Scientist: The target is a bacterial pyridoxamine 5'-phosphate oxidase N-terminal domain-containing protein.

Target sequence: MELVNKSKKGKLSSKEIDEFLALPIIARIATVKPDGAPHVAPVWQQWDGEAMWVIPRSQSSWYANLSREPRVCISCADDINPEHARVTIEGIAEVVSGPVPLIGQVKQIADEMAIRYMGPEGPSYGAKTAGRLRYLVKITPTKITSWRGEWHKRYIVTE

Starting minibinder sequence: SMEEELKKEFKDALEVLKKIKDEIHRRVAKQMLFEMVMDDDLDIEEKIQNLKNLKEVMIKMAKR

Predicted starting complex, target first:
Amino acid sequence: MELVNKSKKGKLSSKEIDEFLALPIIARIATVKPDGAPHVAPVWQQWDGEAMWVIPRSQSSWYANLSREPRVCISCADDINPEHARVTIEGIAEVVSGPVPLIGQVKQIADEMAIRYMGPEGPSYGAKTAGRLRYLVKITPTKITSWRGEWHKRYIVTE
Amino acid sequence: SMEEELKKEFKDALEVLKKIKDEIHRRVAKQMLFEMVMDDDLDIEEKIQNLKNLKEVMIKMAKR
């Protein structure tokens, strides 16, 4: 599905953000380590129009970080298409469920994500590790920034 | 050794990855491969098992 208007530069509309975040583009989540230093990890995400959902495994460092400091930042950027569309969400993380195996609501969301990111065979990967404990985390935005358009001249190096 | 097994499983998975036709899903699978090997939260046995699991799924992805 074509979600970005190729002739338009600038901020994405609310509808365009929904469409962009429905694409299988890997996001990056920034969290705060115990000493205050930054941490960044790649994540699969699911956007429902109001909040972003992620499903960390219980042993992951970025889960431990967000459980102590719930302020997070998520970056999703399309580095393939010429518009270089991107959305950044500053938000507050809330643990909704877990630690649980991949069952119930957590499994439903995980399977939906896996289909989007890997295609129809995606859920079979999750099934191989269904017993590993996971959390369902809801990230409520406090600020959303977005852009599409060509790179600024200073990022184009010709030497 | 387990290091040798990890290297072999990673190399085998890379060969299967090349056969996935859908570019978007292939890019996602590629990222999963590299991220799981580099994941400090996983021990070497988990990494090896995860590579085997991912390779099995990728074989199915490649048939589409």

Colleague: Every structure and binding outcome here is predicted from a model, not measured.

Scientist: Relative to the starting design, our template, is the N53->E + R64->F mutant a tighter or looser binder?

Colleague: Looser, by prediction. On the binder's third helix, E53 forms a salt bridge with target R132 but gives up N53's contact with Y125. At the binder's tip, R64 grazes target P120 and E121, whereas F64 finds no lasting partner. Either change could be responsible.

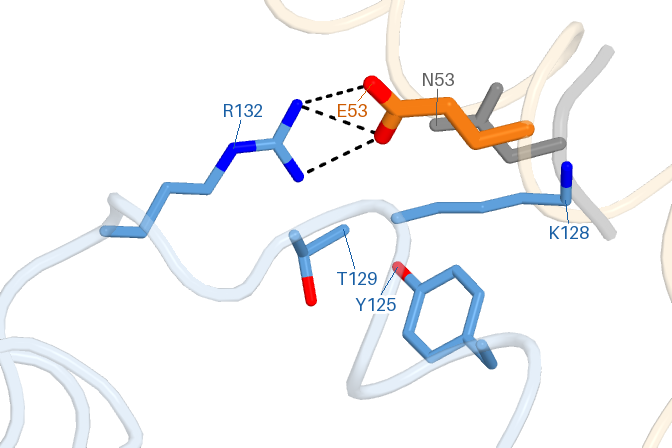
N53->E beside target Y125, K128, T129 and R132, with the old side chain gray, the new one orange and target residues blue. Here and below, any dashes link polar atoms that lie close in one sampled model; only those that persist from model to model count as bonds in the text.

Scientist: Does L54->W enhance binding?

Colleague: No, it sharply reduces predicted binding. L54, on the third helix, rests against target Y125, while tryptophan hardly reaches that ring. Despite new contacts elsewhere, the larger side chain probably fits poorly.

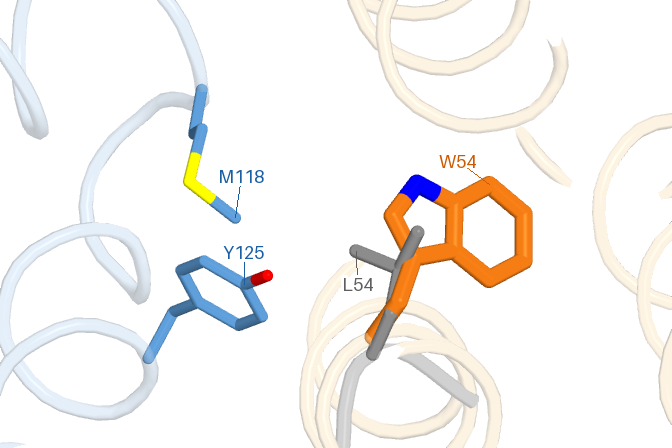
L54->W with target M118 and Y125.

Scientist: Would L54->K bind weaker or stronger than the template?

Colleague: Much weaker, the model suggests. It cannot place this mutant reliably, so the new contacts are unknown. A charged lysine is plausibly a poor substitute for leucine against target Y125's aromatic face.

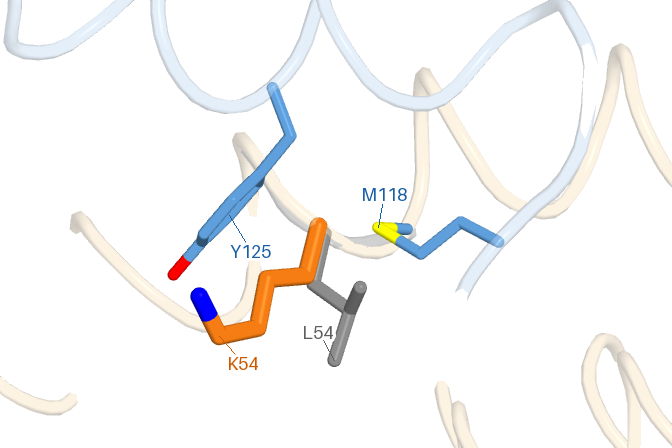
L54->K overlaid on the template's pose, with target M118 and Y125.

Scientist: Say we make I24->G + R64->E. Gain, loss or no real change?

Colleague: No real change is predicted. Glycine on the second helix loses most of I24's contact with target P24. E64 lies against target P120 but brings negative charge near E121. Meanwhile, binder H25 gains a hydrogen bond to the backbone of target R116, so gains and losses may cancel.

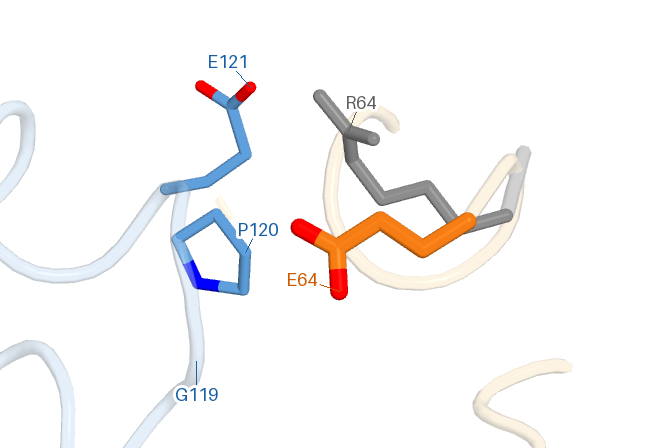
R64->E with target G119, P120 and E121.

Scientist: Is N53->E + M61->Q tighter or looser?

Colleague: Looser, as modelled. E53 again bridges to target R132, this time leaving both Y125 and K128. On the same helix, Q61 trades methionine's nonpolar contact with target M118 for a hydrogen bond to its backbone. Both mutants containing E53 fare worse, which casts suspicion on it, though neither isolates it.

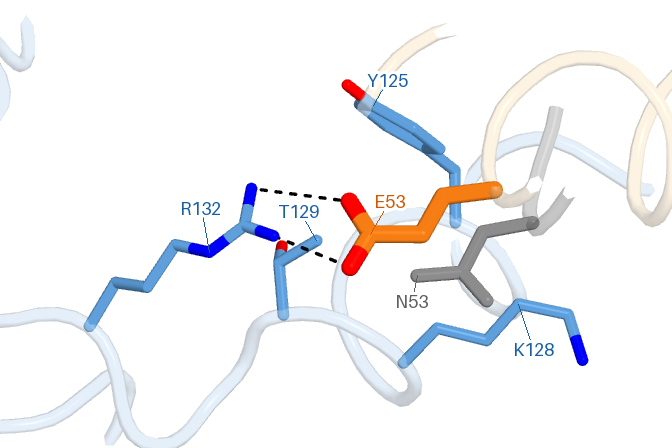
N53->E with target Y125, K128, T129 and R132.

Scientist: Does K60->R enhance binding?

Colleague: No, predicted binding is essentially unaltered. K60, late in the third helix, lies against target E121. Arginine adds a salt bridge there and a hydrogen bond to S124, but approaches the target's positive K128, which may offset the benefit.

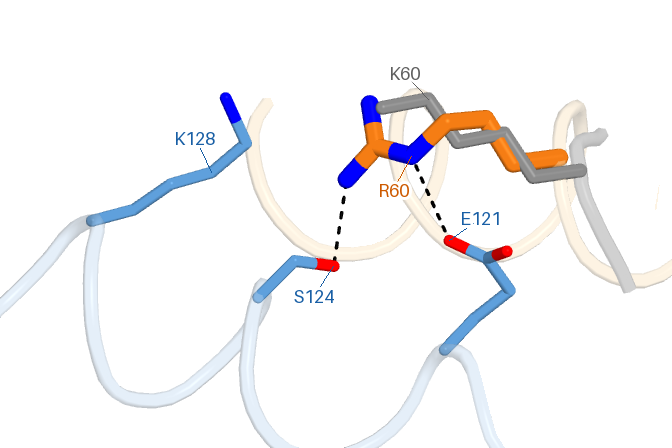
K60->R with target E121, S124 and K128.

Scientist: Would K60->E bind weaker or stronger?

Colleague: Stronger, by prediction, and it becomes the template. Glutamate only brushes target E121. Binder D41 gains contact with target S61, and binder R64 with E121, but the arginine mutant shares those gains, so the contacts don't explain the result. Removing positive charge near target K128 might help.

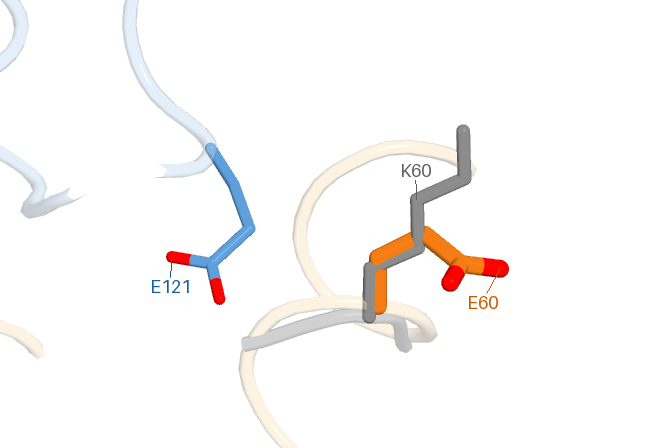
K60->E with target E121.

Scientist: Say we make E60->Q + R64->Q. Gain, loss or no real change?

Colleague: A large predicted loss. Q60 settles against target E121, but Q64 offers only a hydrogen bond to it, where this template's R64 makes a salt bridge and also contacts P120. The binder's loop residue D41 loses packing with target S60 and S61 too. The lost charge pair may matter, though the changes aren't separated.

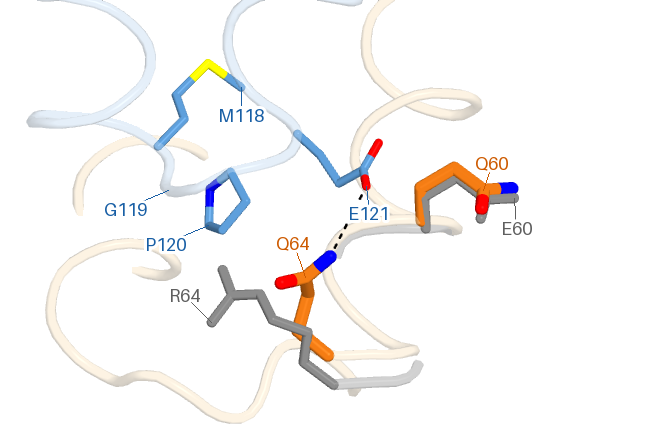
E60->Q + R64->Q with target M118, G119, P120 and E121.

Scientist: Is N50->D tighter or looser?

Colleague: Neither; predicted affinity matches the template. N50, on the third helix, hydrogen-bonds to target R132, while aspartate forms salt bridges with R57 and R132. Perhaps the cost of stripping water from a charged group cancels the attraction.

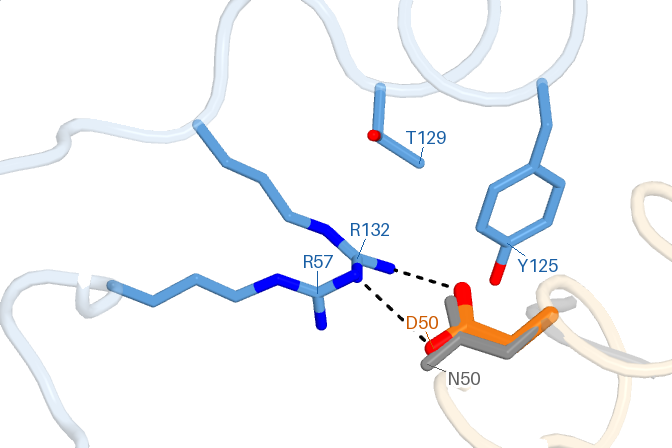
N50->D with target R57, Y125, T129 and R132.

Scientist: Does H25->N + M32->L enhance binding?

Colleague: No, predicted binding drops steeply, and the model finds no trustworthy placement. Both positions are on the second helix, where H25 lies over target M118 and G119, and M32 reaches W44, M118 and Y125. Shorter side chains may leave this largely nonpolar surface unfilled, but either change could dominate.

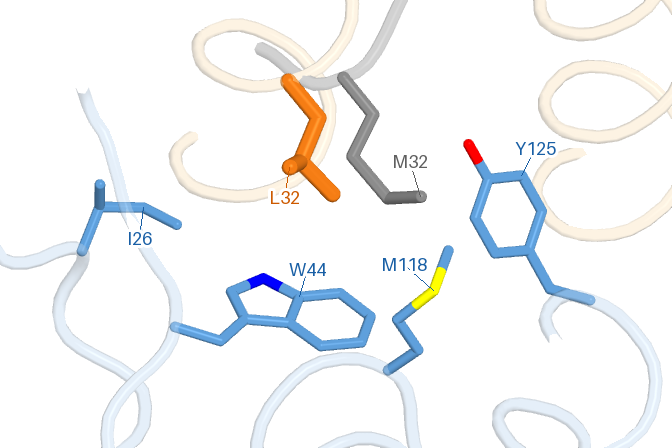
M32->L with target I26, W44, M118 and Y125.

Scientist: Would Q31->E + Q49->E bind weaker or stronger?

Colleague: Stronger, the model suggests, and both changes enter the template. On the second helix, E31 keeps glutamine's contact with target I26 and adds a salt bridge to R28. On the third, E49 pairs with target R132, where Q49 has no stable partner. Adding charge pairs without sacrificing packing probably helps, though their shares are unknown.

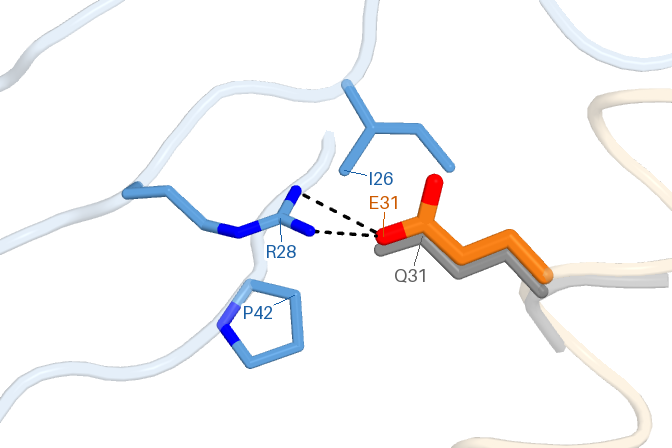
Q31->E with target I26, R28 and P42.

Scientist: Say we make E46->A + E49->R. Gain, loss or no real change?

Colleague: A heavy predicted loss. E46, early in the third helix, bridges to target R57 and R132 and hydrogen-bonds to Q59; alanine does none of that. R49 replaces attraction to R132 with a like charge. Together they suggest that this positive patch favors acidic partners.

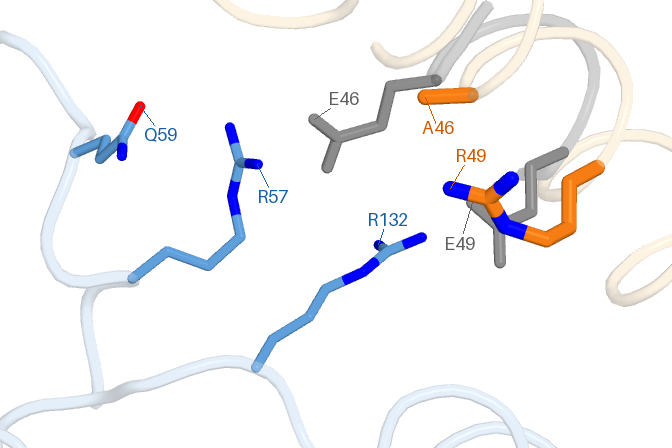
E46->A + E49->R with target R57, Q59 and R132.

Scientist: Is A29->V + E35->N tighter or looser?

Colleague: Tighter, as modelled, so the template takes both. On the second helix, valine reaches target M118, which alanine doesn't reliably touch, and N35 keeps glutamate's contact with P42. Binder V28 gains target P24, and binder H25 shifts its hydrogen bond from the backbone of M118 to that of R116. Fuller nonpolar packing is a plausible cause, but neither change is isolated.

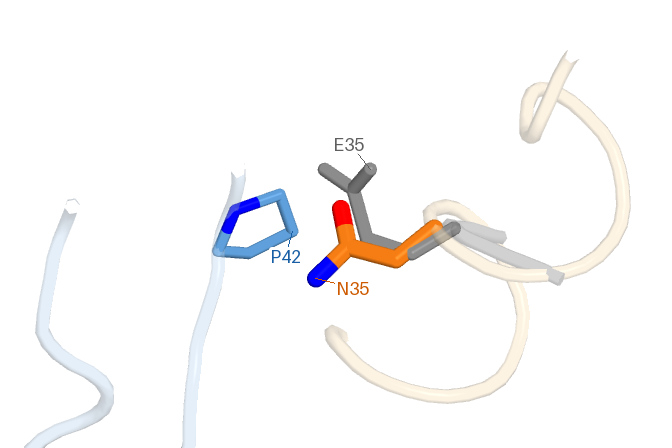
E35->N with target P42.

Scientist: Does L54->Y + R64->Y enhance binding?

Colleague: No, it reduces predicted binding. Y54 still meets target Y125, although binder M32 loses that contact. Y64 gives up arginine's salt bridge to target E121, its contact with P120 and its hydrogen bond to the M118 backbone. Either tyrosine could account for the drop.

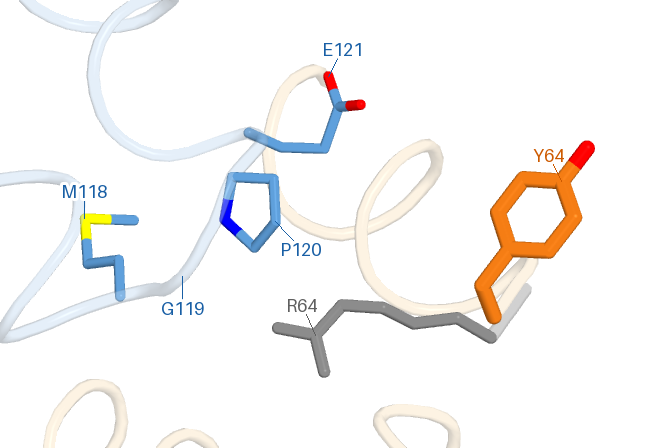
R64->Y with target M118, G119, P120 and E121.

Scientist: Would K11->E + F34->H bind weaker or stronger?

Colleague: Probably neither; the predictions are roughly equal. These positions, on the first and second helices respectively, have no persistent contact with the target before or after, which likely explains it.

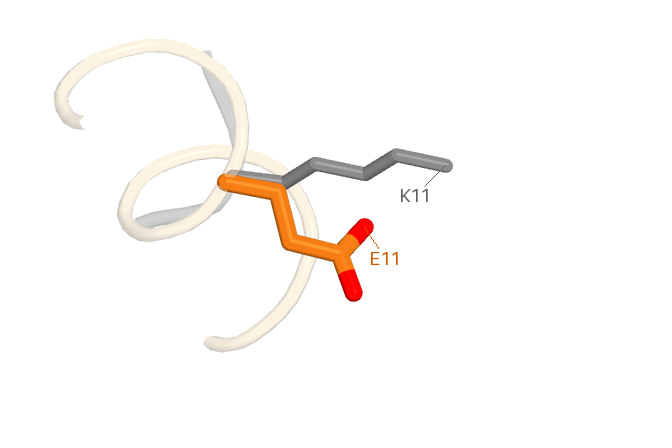
K11->E, with no target residue near enough to be drawn.

Scientist: Say we make E3->R + N50->D. Gain, loss or no real change?

Colleague: No real change in the prediction. Position 3, on the first helix, stays clear of the target. D50 again replaces a hydrogen bond with salt bridges to target R57 and R132, but binder E46 loses its bridge to R57, so the acids may be competing.

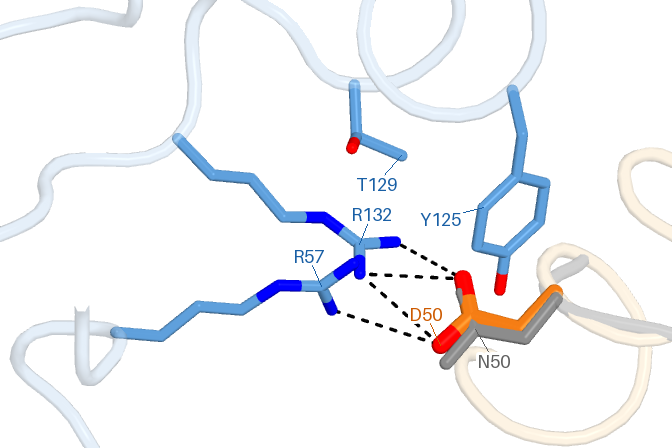
N50->D with target R57, Y125, T129 and R132.

Scientist: Which design is best overall?

Colleague: The template carrying A29->V + Q31->E + E35->N + Q49->E + K60->E. It is predicted to bind far better than the starting design, with a confidently modelled interface.

Its sequence: SMEEELKKEFKDALEVLKKIKDEIHRRVVKEMLFNMVMDDDLDIEEKIENLKNLKEVMIEMAKR

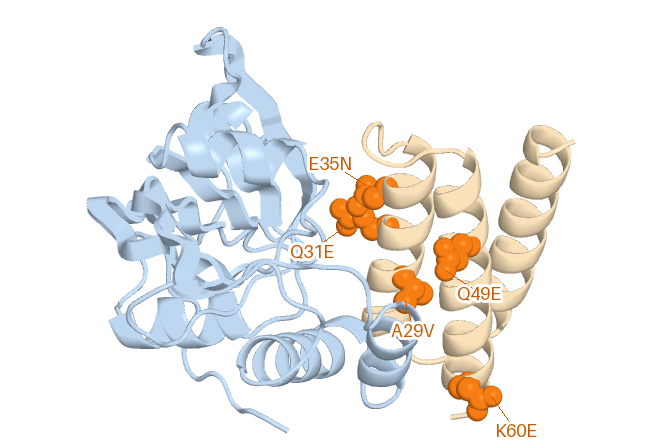
The final complex, with the target pale blue, the binder pale orange and side chains that differ from the start as orange spheres.

Scientist: What does this target want from a binder?

Colleague: The predictions favor close-fitting nonpolar side chains over target W44, Y117, M118 and Y125, supplied by binder V28, V29, M32, L54, V57 and M61. H25 adds packing and a backbone hydrogen bond. Around that center, they favor acids facing the target's arginines: binder E31 for R28, E46 for R57 and R132, and E49 for R132. Binder D41 hydrogen-bonds to target Q59 and S61, E56 pairs with K128, and R64 with E121. Position 60 does best as glutamate, for unclear reasons.

The predictions argue against tryptophan or lysine at binder position 54. From paired changes, they also caution against shortening H25 and M32, replacing the acids at 46 and 49, putting glutamate at 53, or losing R64 once it engages E121. An extra salt bridge is not automatically a predicted gain, as D50 and R60 show.